A minibinder against a TfoX N-terminal domain-containing protein

The starting design was an 80-residue helical minibinder that laid its third and fourth helices against a TfoX N-terminal domain-containing protein from Gammaproteobacteria. All structures and binding effects described here were computed, not measured.

Target sequence: MSQQLEGNLFSSVCNLTDAFSGIERRKFLGQPSLAANGNLFVLVTREGRIALHLKELDIDDRLNVPKASCLWKAGGHLMINWILVPEEFHTQEENLTDWLKLGYDYACARSLAGGGNSAAAT

Starting design: SEEVLEEVLEEIKNFVDNNPEFKKFLEEKGFDLMEHLRDLRVKALEKGLNDEEIVDFANDLKMIYQDYKEHFLSEKAKQQ

Co-folded model of the target and the binder:
């Protein structure tokens, strides 16, 4: 049942990020996801939510506003640096795109601070 | 292979066991990182992943661990 909802939602994420350069389709823990510059930044959860990988300050900002999103828990366990997009934004393309851009920008910047070397270096 | 996942979990467990400040950080935040990763490993093995998918999954587990570690280091740096 939720597999069709996940597919439709992931298609929307892909459409909204189509103009972003360097997008790579991946899976994260078996969930459809996108990466930029080798860094995962967005996925659709099995529960039909959109999870974004954001830098700590952007997560803090979003947890401290009245319409705060919530941290992503996978199987009851907290996913550090992952936050859920509010469900109401799933159908609000401008708001959703703004959030996706934030995660995309972090993914592009994070390759400079990431824990891994470029594959080309080895 | 299943050995790749076991090796990743063992490396992470060793880091946690050898870093009491990190272990305390996890406890204060209510995180059981090793239980989380072991639960994910069980689910991955039940799916019957091929070798490429297992390597990808091992990297996913490392990403989760690195996010926890980076958050700990960030919090520690704020205290100095």
């Amino acid at each position: 049942m939720s597999q069709q909802l996940e597919g439709n939602l992931f298609s929307s994420v892909c459409n909204l990020t189509d103009a972003f350069s360097g997008i790579e389709r991946r899976k994260f823990l078996g969930q459809p996801s996108l990466a930029a510059n080798g860094n995962l930044f967005v996925l659709v959860t099995r529960e039909g939510r959109i999870a974004l990988h954001l830098k700590e300050l952007d997560i803090d900002d979003r947890l401290n506003v009245p319409k705060a999103s919530c941290l992503w828990k996978a199987g009851g366990h907290l996913m550090i640096n992952w936050i859920l997009v509010p469900e109401e934004f799933h159908t609000q393309e401008e708001n959703l795109t703004d959030w996706l851009k934030l995660g995309y920008d972090y993914a592009c910047a994070r390759s400079l601070a990431g824990g891994g070397n470029s594959a080309a270096a080895t | 292979s299943e050995e790749v996942l076991e090796e990743v979990l063992e490396e992470i467990k060793n880091f946690v066991d050898n870093n009491p400040e990190f272990k305390k950080f996890l406890e204060e935040k209510g995180f059981d990182l090793m239980e989380h990763l072991r639960d994910l490993r069980v689910k991955a093995l039940e799916k019957g992943l091929n070798d490429e998918e297992i390597v990808d999954f091992a990297n996913d587990l490392k990403m989760i661990y690195q996010d926890y570690k980076e958050h700990f280091l960030s919090e520690k740096a704020k205290q100095q």

On helix 4, D60, M63 and I64 gathered around target F28, and D60 hydrogen-bonded to the backbone of target L29. Further along, D67, Y68 and H71 met target I80, while helix 3 rested against the loop carrying target H77. Residues not marked as the target's belong to the binder, and each mutant was made from the best design so far, called the template.

The first mutant, D39->S, L40->Y, D60->S and M63->N, was a far poorer predicted binder. It could not be placed reliably on the target. In the template, D39 and D60 had hydrogen-bonded to target H77 and L29, L40 had touched target L29, and M63 had nestled among target F28, L40, H53 and W82. With so much altered, no single mutation could be blamed.

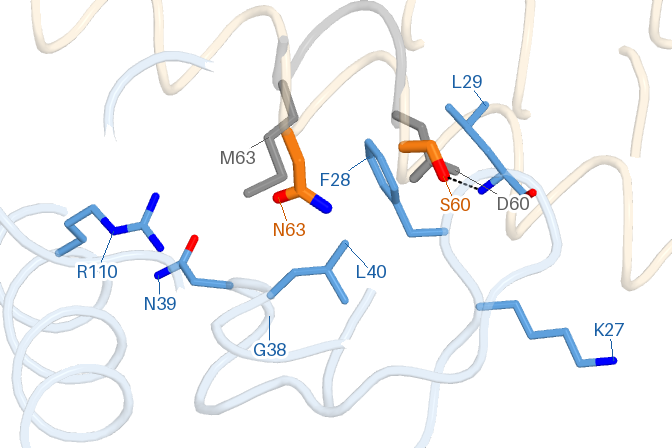
M63->N and D60->S near target F28, L29 and L40, with old side chains gray, new ones orange and target residues blue. In every panel, a dashed line is a polar contact in that particular model; the text follows the consensus of the predictions, so the two can differ.

With H36->Y and D60->S, predicted affinity fell sharply. H36 had leaned on target H77, but the mutant had no dependable pose. Serine may be too short to keep the aspartate's bond to the target backbone, although the tyrosine could also have contributed.

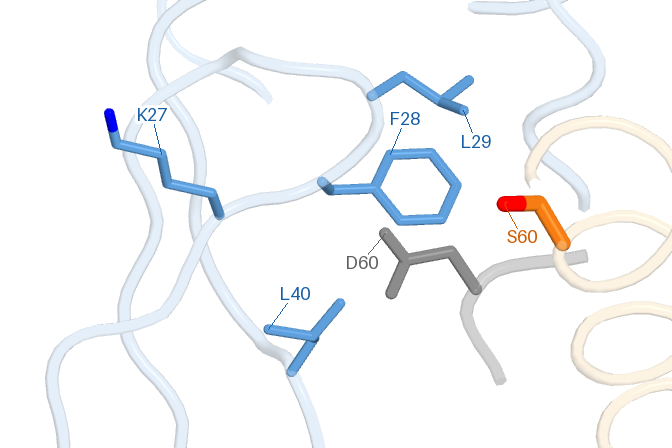
D60->S beside target F28 and L29.

F31->Y and D67->F gave a better predicted binder, which became the template. F67 gave up the aspartate's hydrogen bond to target H53 and lay against target H53, M79 and W82, plausible company for an aromatic ring. In the binder's loop, Y31 kept target I80 but left target L78, and elsewhere H71 gained a hydrogen bond to target N81. Neither mutation was tested alone.

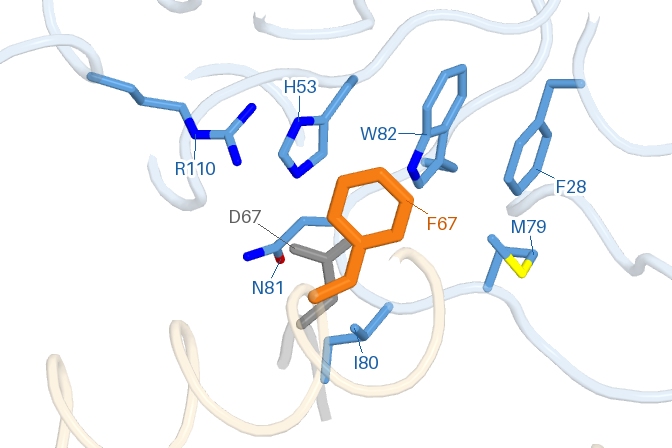
D67->F among target H53, M79 and W82.

After K43->T and M63->H, the modelled interaction got weaker. T43 lost the lysine's contact with target G75, and H63 only grazed target F28 and L40, where methionine had packed. Either loss could account for the result.

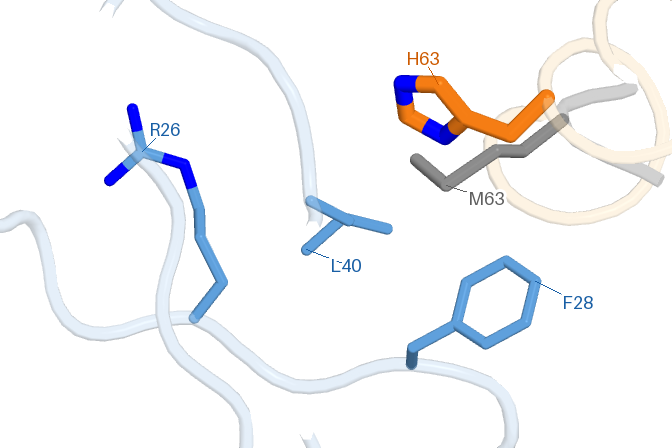
M63->H next to target F28 and L40.

K47->D and F67->D left predicted binding about the same, and the template stayed. On helix 3, D47 turned a like-charge encounter with target R46 into a salt bridge, while D67 surrendered most of the ring's packing. A gain and a loss may have cancelled.

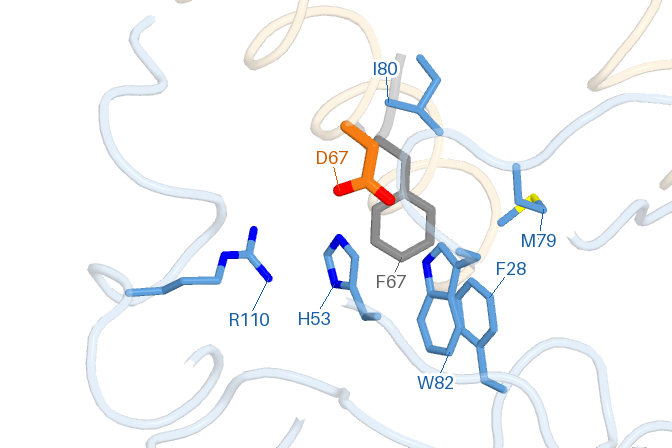
F67->D with target H53, M79, I80 and W82.

Predicted affinity rose with M63->T and H71->K, and both were carried forward. K71 stayed against target I80 and traded the hydrogen bond to target N81 for a salt bridge with target E56. The smaller T63 kept target F28 but no longer reached target L40. The new charge pair is a likely explanation, though its effect was not isolated.

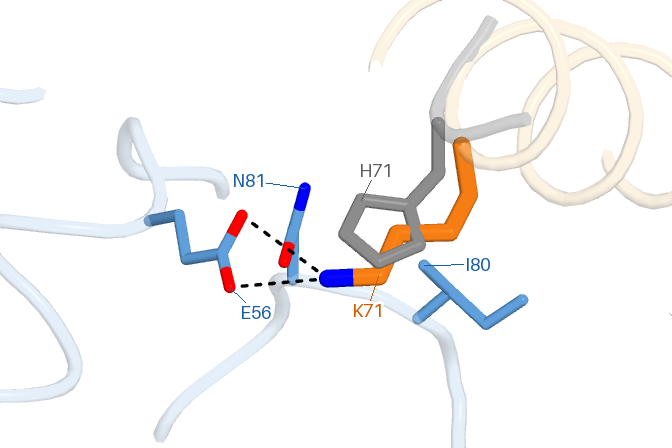
H71->K near target E56, I80 and N81.

The mutant with E35->D and H36->F showed little change in predicted affinity and was not kept. F36 lost the histidine's hydrogen bond to the backbone of target A74 but spread across target A74, H77 and M79. The shorter D35 only brushed target H77.

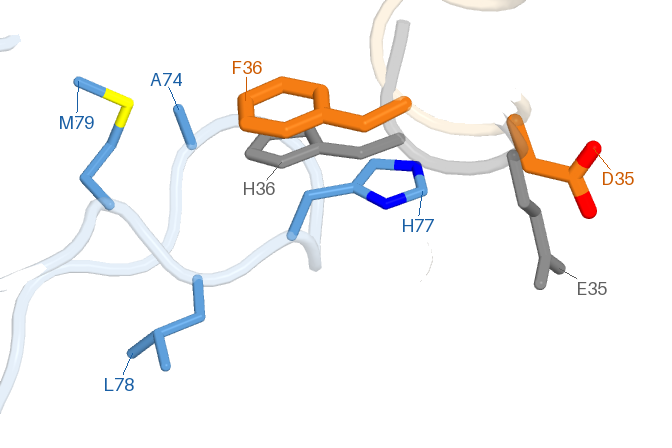
H36->F and E35->D along target A74, H77 and M79.

F67->Y and K71->P made predicted binding much weaker. Y67 retained the phenylalanine's partners, but both position 71 and K78 lost their salt bridges with target E56. Proline lacks both a charge and a backbone amide hydrogen, so it may also have disturbed helix 4.

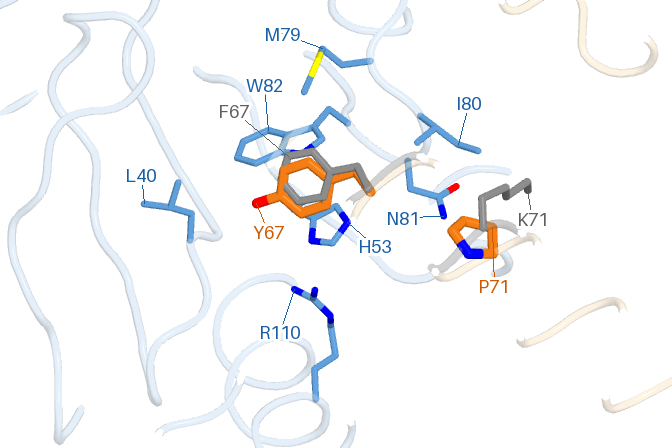
F67->Y and K71->P beside target H53, I80 and W82.

With V8->A and H36->F, the modelled interaction was essentially unchanged, and the template stood. Position 8, on helix 1, had no lasting target contact in either form. F36 again exchanged a hydrogen bond for broader packing, apparently an even trade.

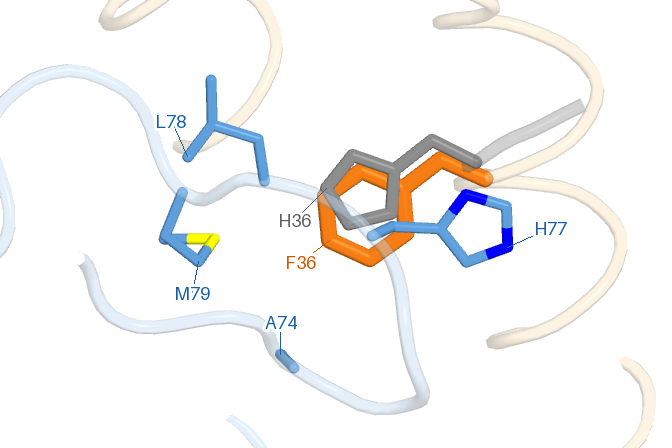
H36->F against target A74, H77 and M79.

E35->Y and T63->Y produced a far poorer predicted binder. Y35 left target H77, and although Y63 reached target F28 and L40, the binder shifted and D60 stopped packing against target L29. A rigid ring may be too bulky for a site that had accepted threonine and flexible methionine.

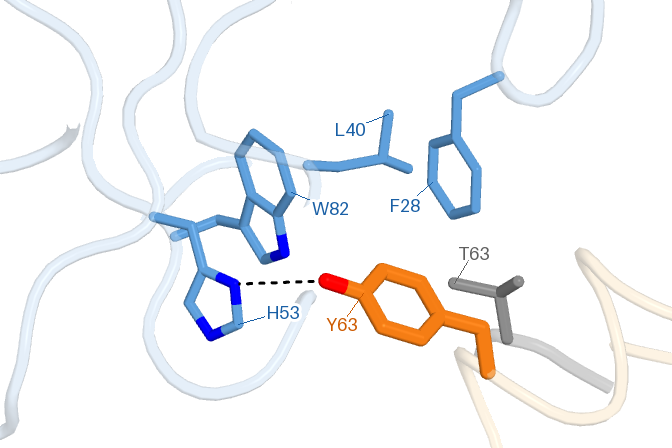
T63->Y near target F28, L40, H53 and W82.

Predicted affinity fell steeply with E35->S, K43->R, E70->A and K71->F. Two salt bridges disappeared, from E70 to target R110 and from K71 to target E56. F71 still touched target E56 and I80, suggesting that packing there was no substitute for charge. R43 kept target G75, while S35 hardly reached target H77.

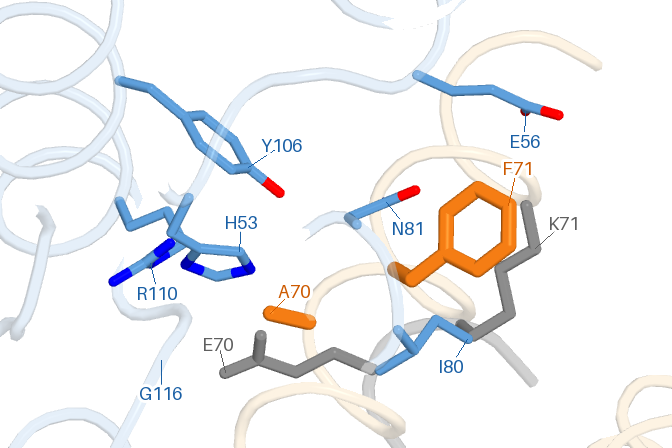
K71->F and E70->A with target E56, I80 and R110.

For Y31->W, E35->S, T63->S and E75->M, predicted binding was much weaker. The first three positions had rested on target I80, H77 and F28, respectively, and E75 had sat near the like-charged target E56. No trustworthy pose emerged, so the contacts could not identify the cause.

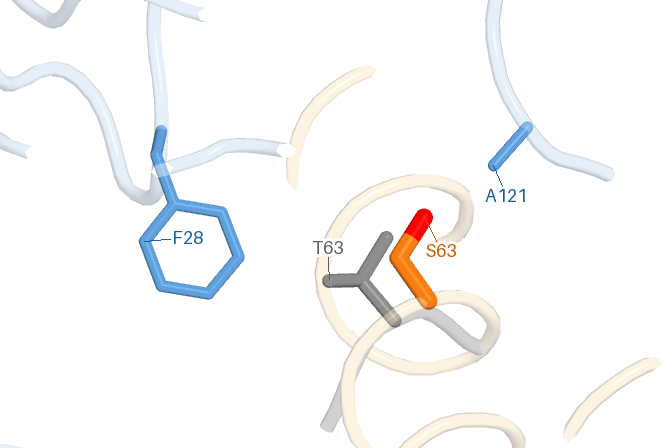
T63->S near target F28, overlaid on the template's pose.

D39->E and D60->N greatly weakened the modelled interaction. Both look conservative, yet the binder's placement became uncertain. The aspartates had hydrogen-bonded to target H77 and the backbone of target L29, and such bonds may be sensitive to side-chain length and charge.

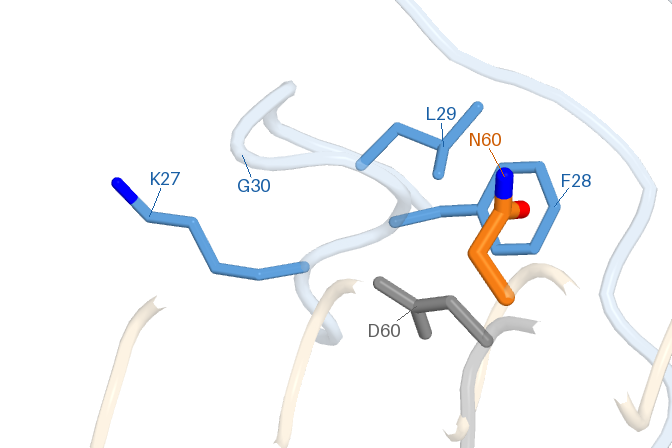
D60->N beside target F28 and L29, overlaid on the template's pose.

The mutant carrying L40->R and I64->W was a much poorer predicted binder. L40 had lain against target A74 and G75, and I64 among the nonpolar target F28, L29 and M79. A charge and a large ring may not fit these spaces, but there was no reliable pose to confirm it.

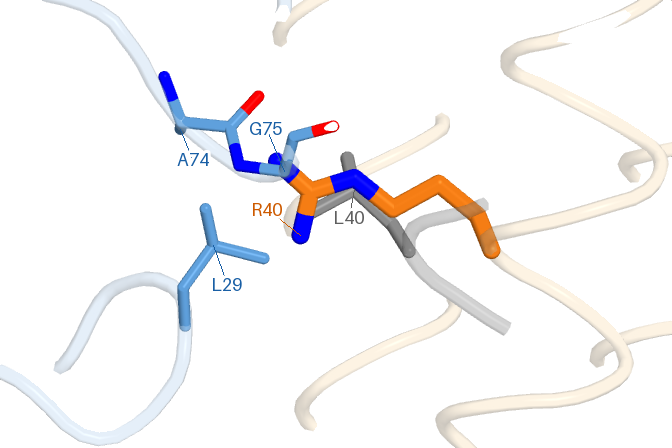
L40->R near target L29, A74 and G75, overlaid on the template's pose.

With Y68->I and E75->D, predicted affinity fell a long way. I68 still touched target I80, and D75 remained near the like charge of target E56. Elsewhere, L40 lost target G75 and I64 lost target L29, modest changes that did not explain so large a fall.

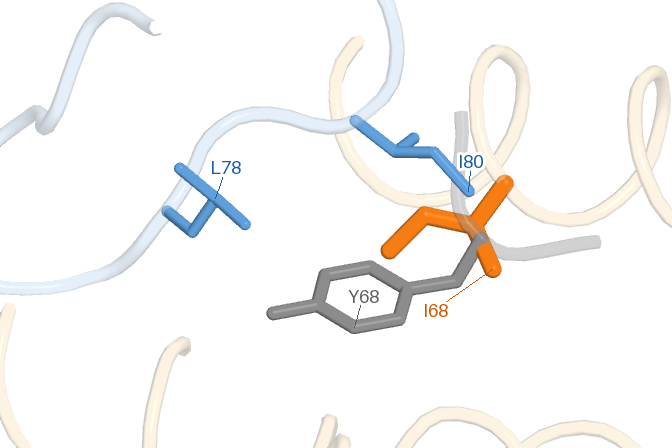
Y68->I beside target L78 and I80.

F15->L, H36->F, V55->Q and F57->L made predicted binding stronger, and all four entered the template. F36 covered target A74, H77 and M79, and D32 gained a hydrogen bond to target H77. L57 drew back from target L29 as L40 came into contact with it, while positions 15 and 55 stayed off the interface. Because both earlier mutants containing H36->F had been neutral, the other mutations probably contributed, perhaps by adjusting how the helices sat.

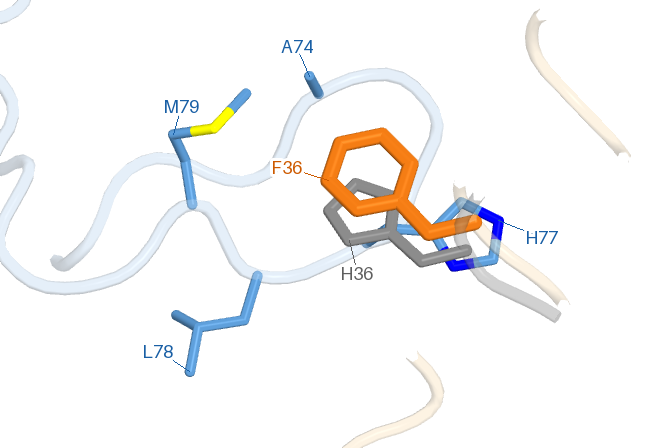
H36->F alongside target A74, H77, L78 and M79.

E35->K and E70->K gave a poorer predicted binder. Position 35 remained marginal, but K70 replaced the salt bridge to target R110 with a like-charge pairing, a probable cost. D32 also lost its bond to target H77, while K69 gained one to the backbone of target T122.

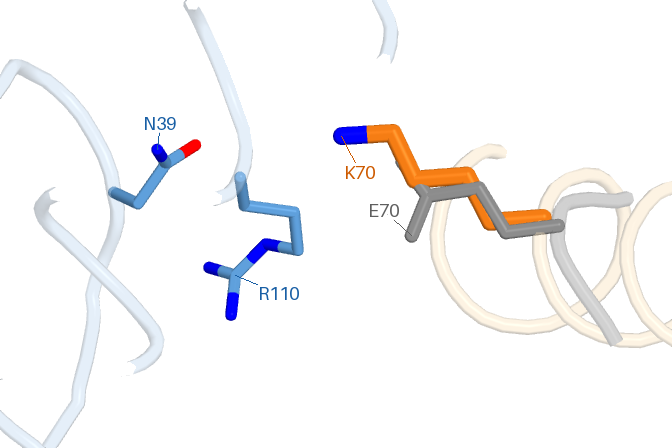
E70->K near target N39 and R110.

Predicted affinity held roughly level with K47->E and Q66->N, and neither was adopted. E47 removed the like charge near target R46 but, unlike the earlier D47, formed no salt bridge. Position 66 had no persistent target contact before or after.

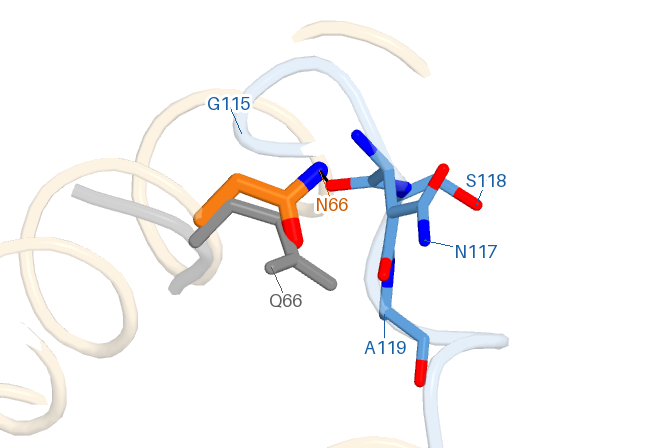
Q66->N with target G115, N117, S118 and A119.

The best design was therefore the template carrying F15->L, F31->Y, H36->F, V55->Q, F57->L, M63->T, D67->F and H71->K. It was a far better predicted binder than the start, with a confidently modelled interface.

Final design: SEEVLEEVLEEIKNLVDNNPEFKKFLEEKGYDLMEFLRDLRVKALEKGLNDEEIQDLANDLKTIYQFYKEKFLSEKAKQQ

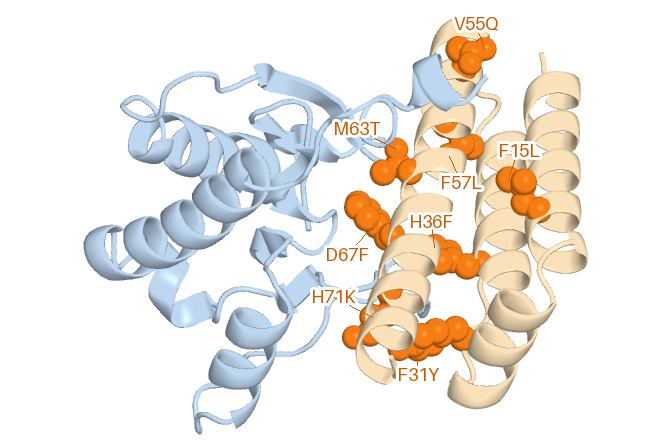
The final complex, with the target pale blue, the binder pale orange and side chains that differ from the start as orange spheres.

The predictions favored an interface carried by helix 4, with T63 and I64 against target F28, an aromatic F67 among target H53, M79 and W82, and Y68 on target I80. Polar contacts flanked this packing: D60 bonded to the backbone of target L29, an acidic E70 faced target R110, and basic K71 and K78 faced target E56. Alongside, Y31 and F36 covered the target loop from A74 to I80, D32 and D39 bonded to target H77, and a nonpolar L40 met target L29.

The predictions disfavored mutants that replaced D60 or Y68, removed or reversed the charges at 70 and 71, put proline in helix 4, placed rings at 63 or 64, or put tyrosine or arginine at 40. Since mutations always came in groups, these preferences remain inferences, but together they point to moderately sized side chains around target F28, a preserved bond to the target backbone, and complementary charges at the edge.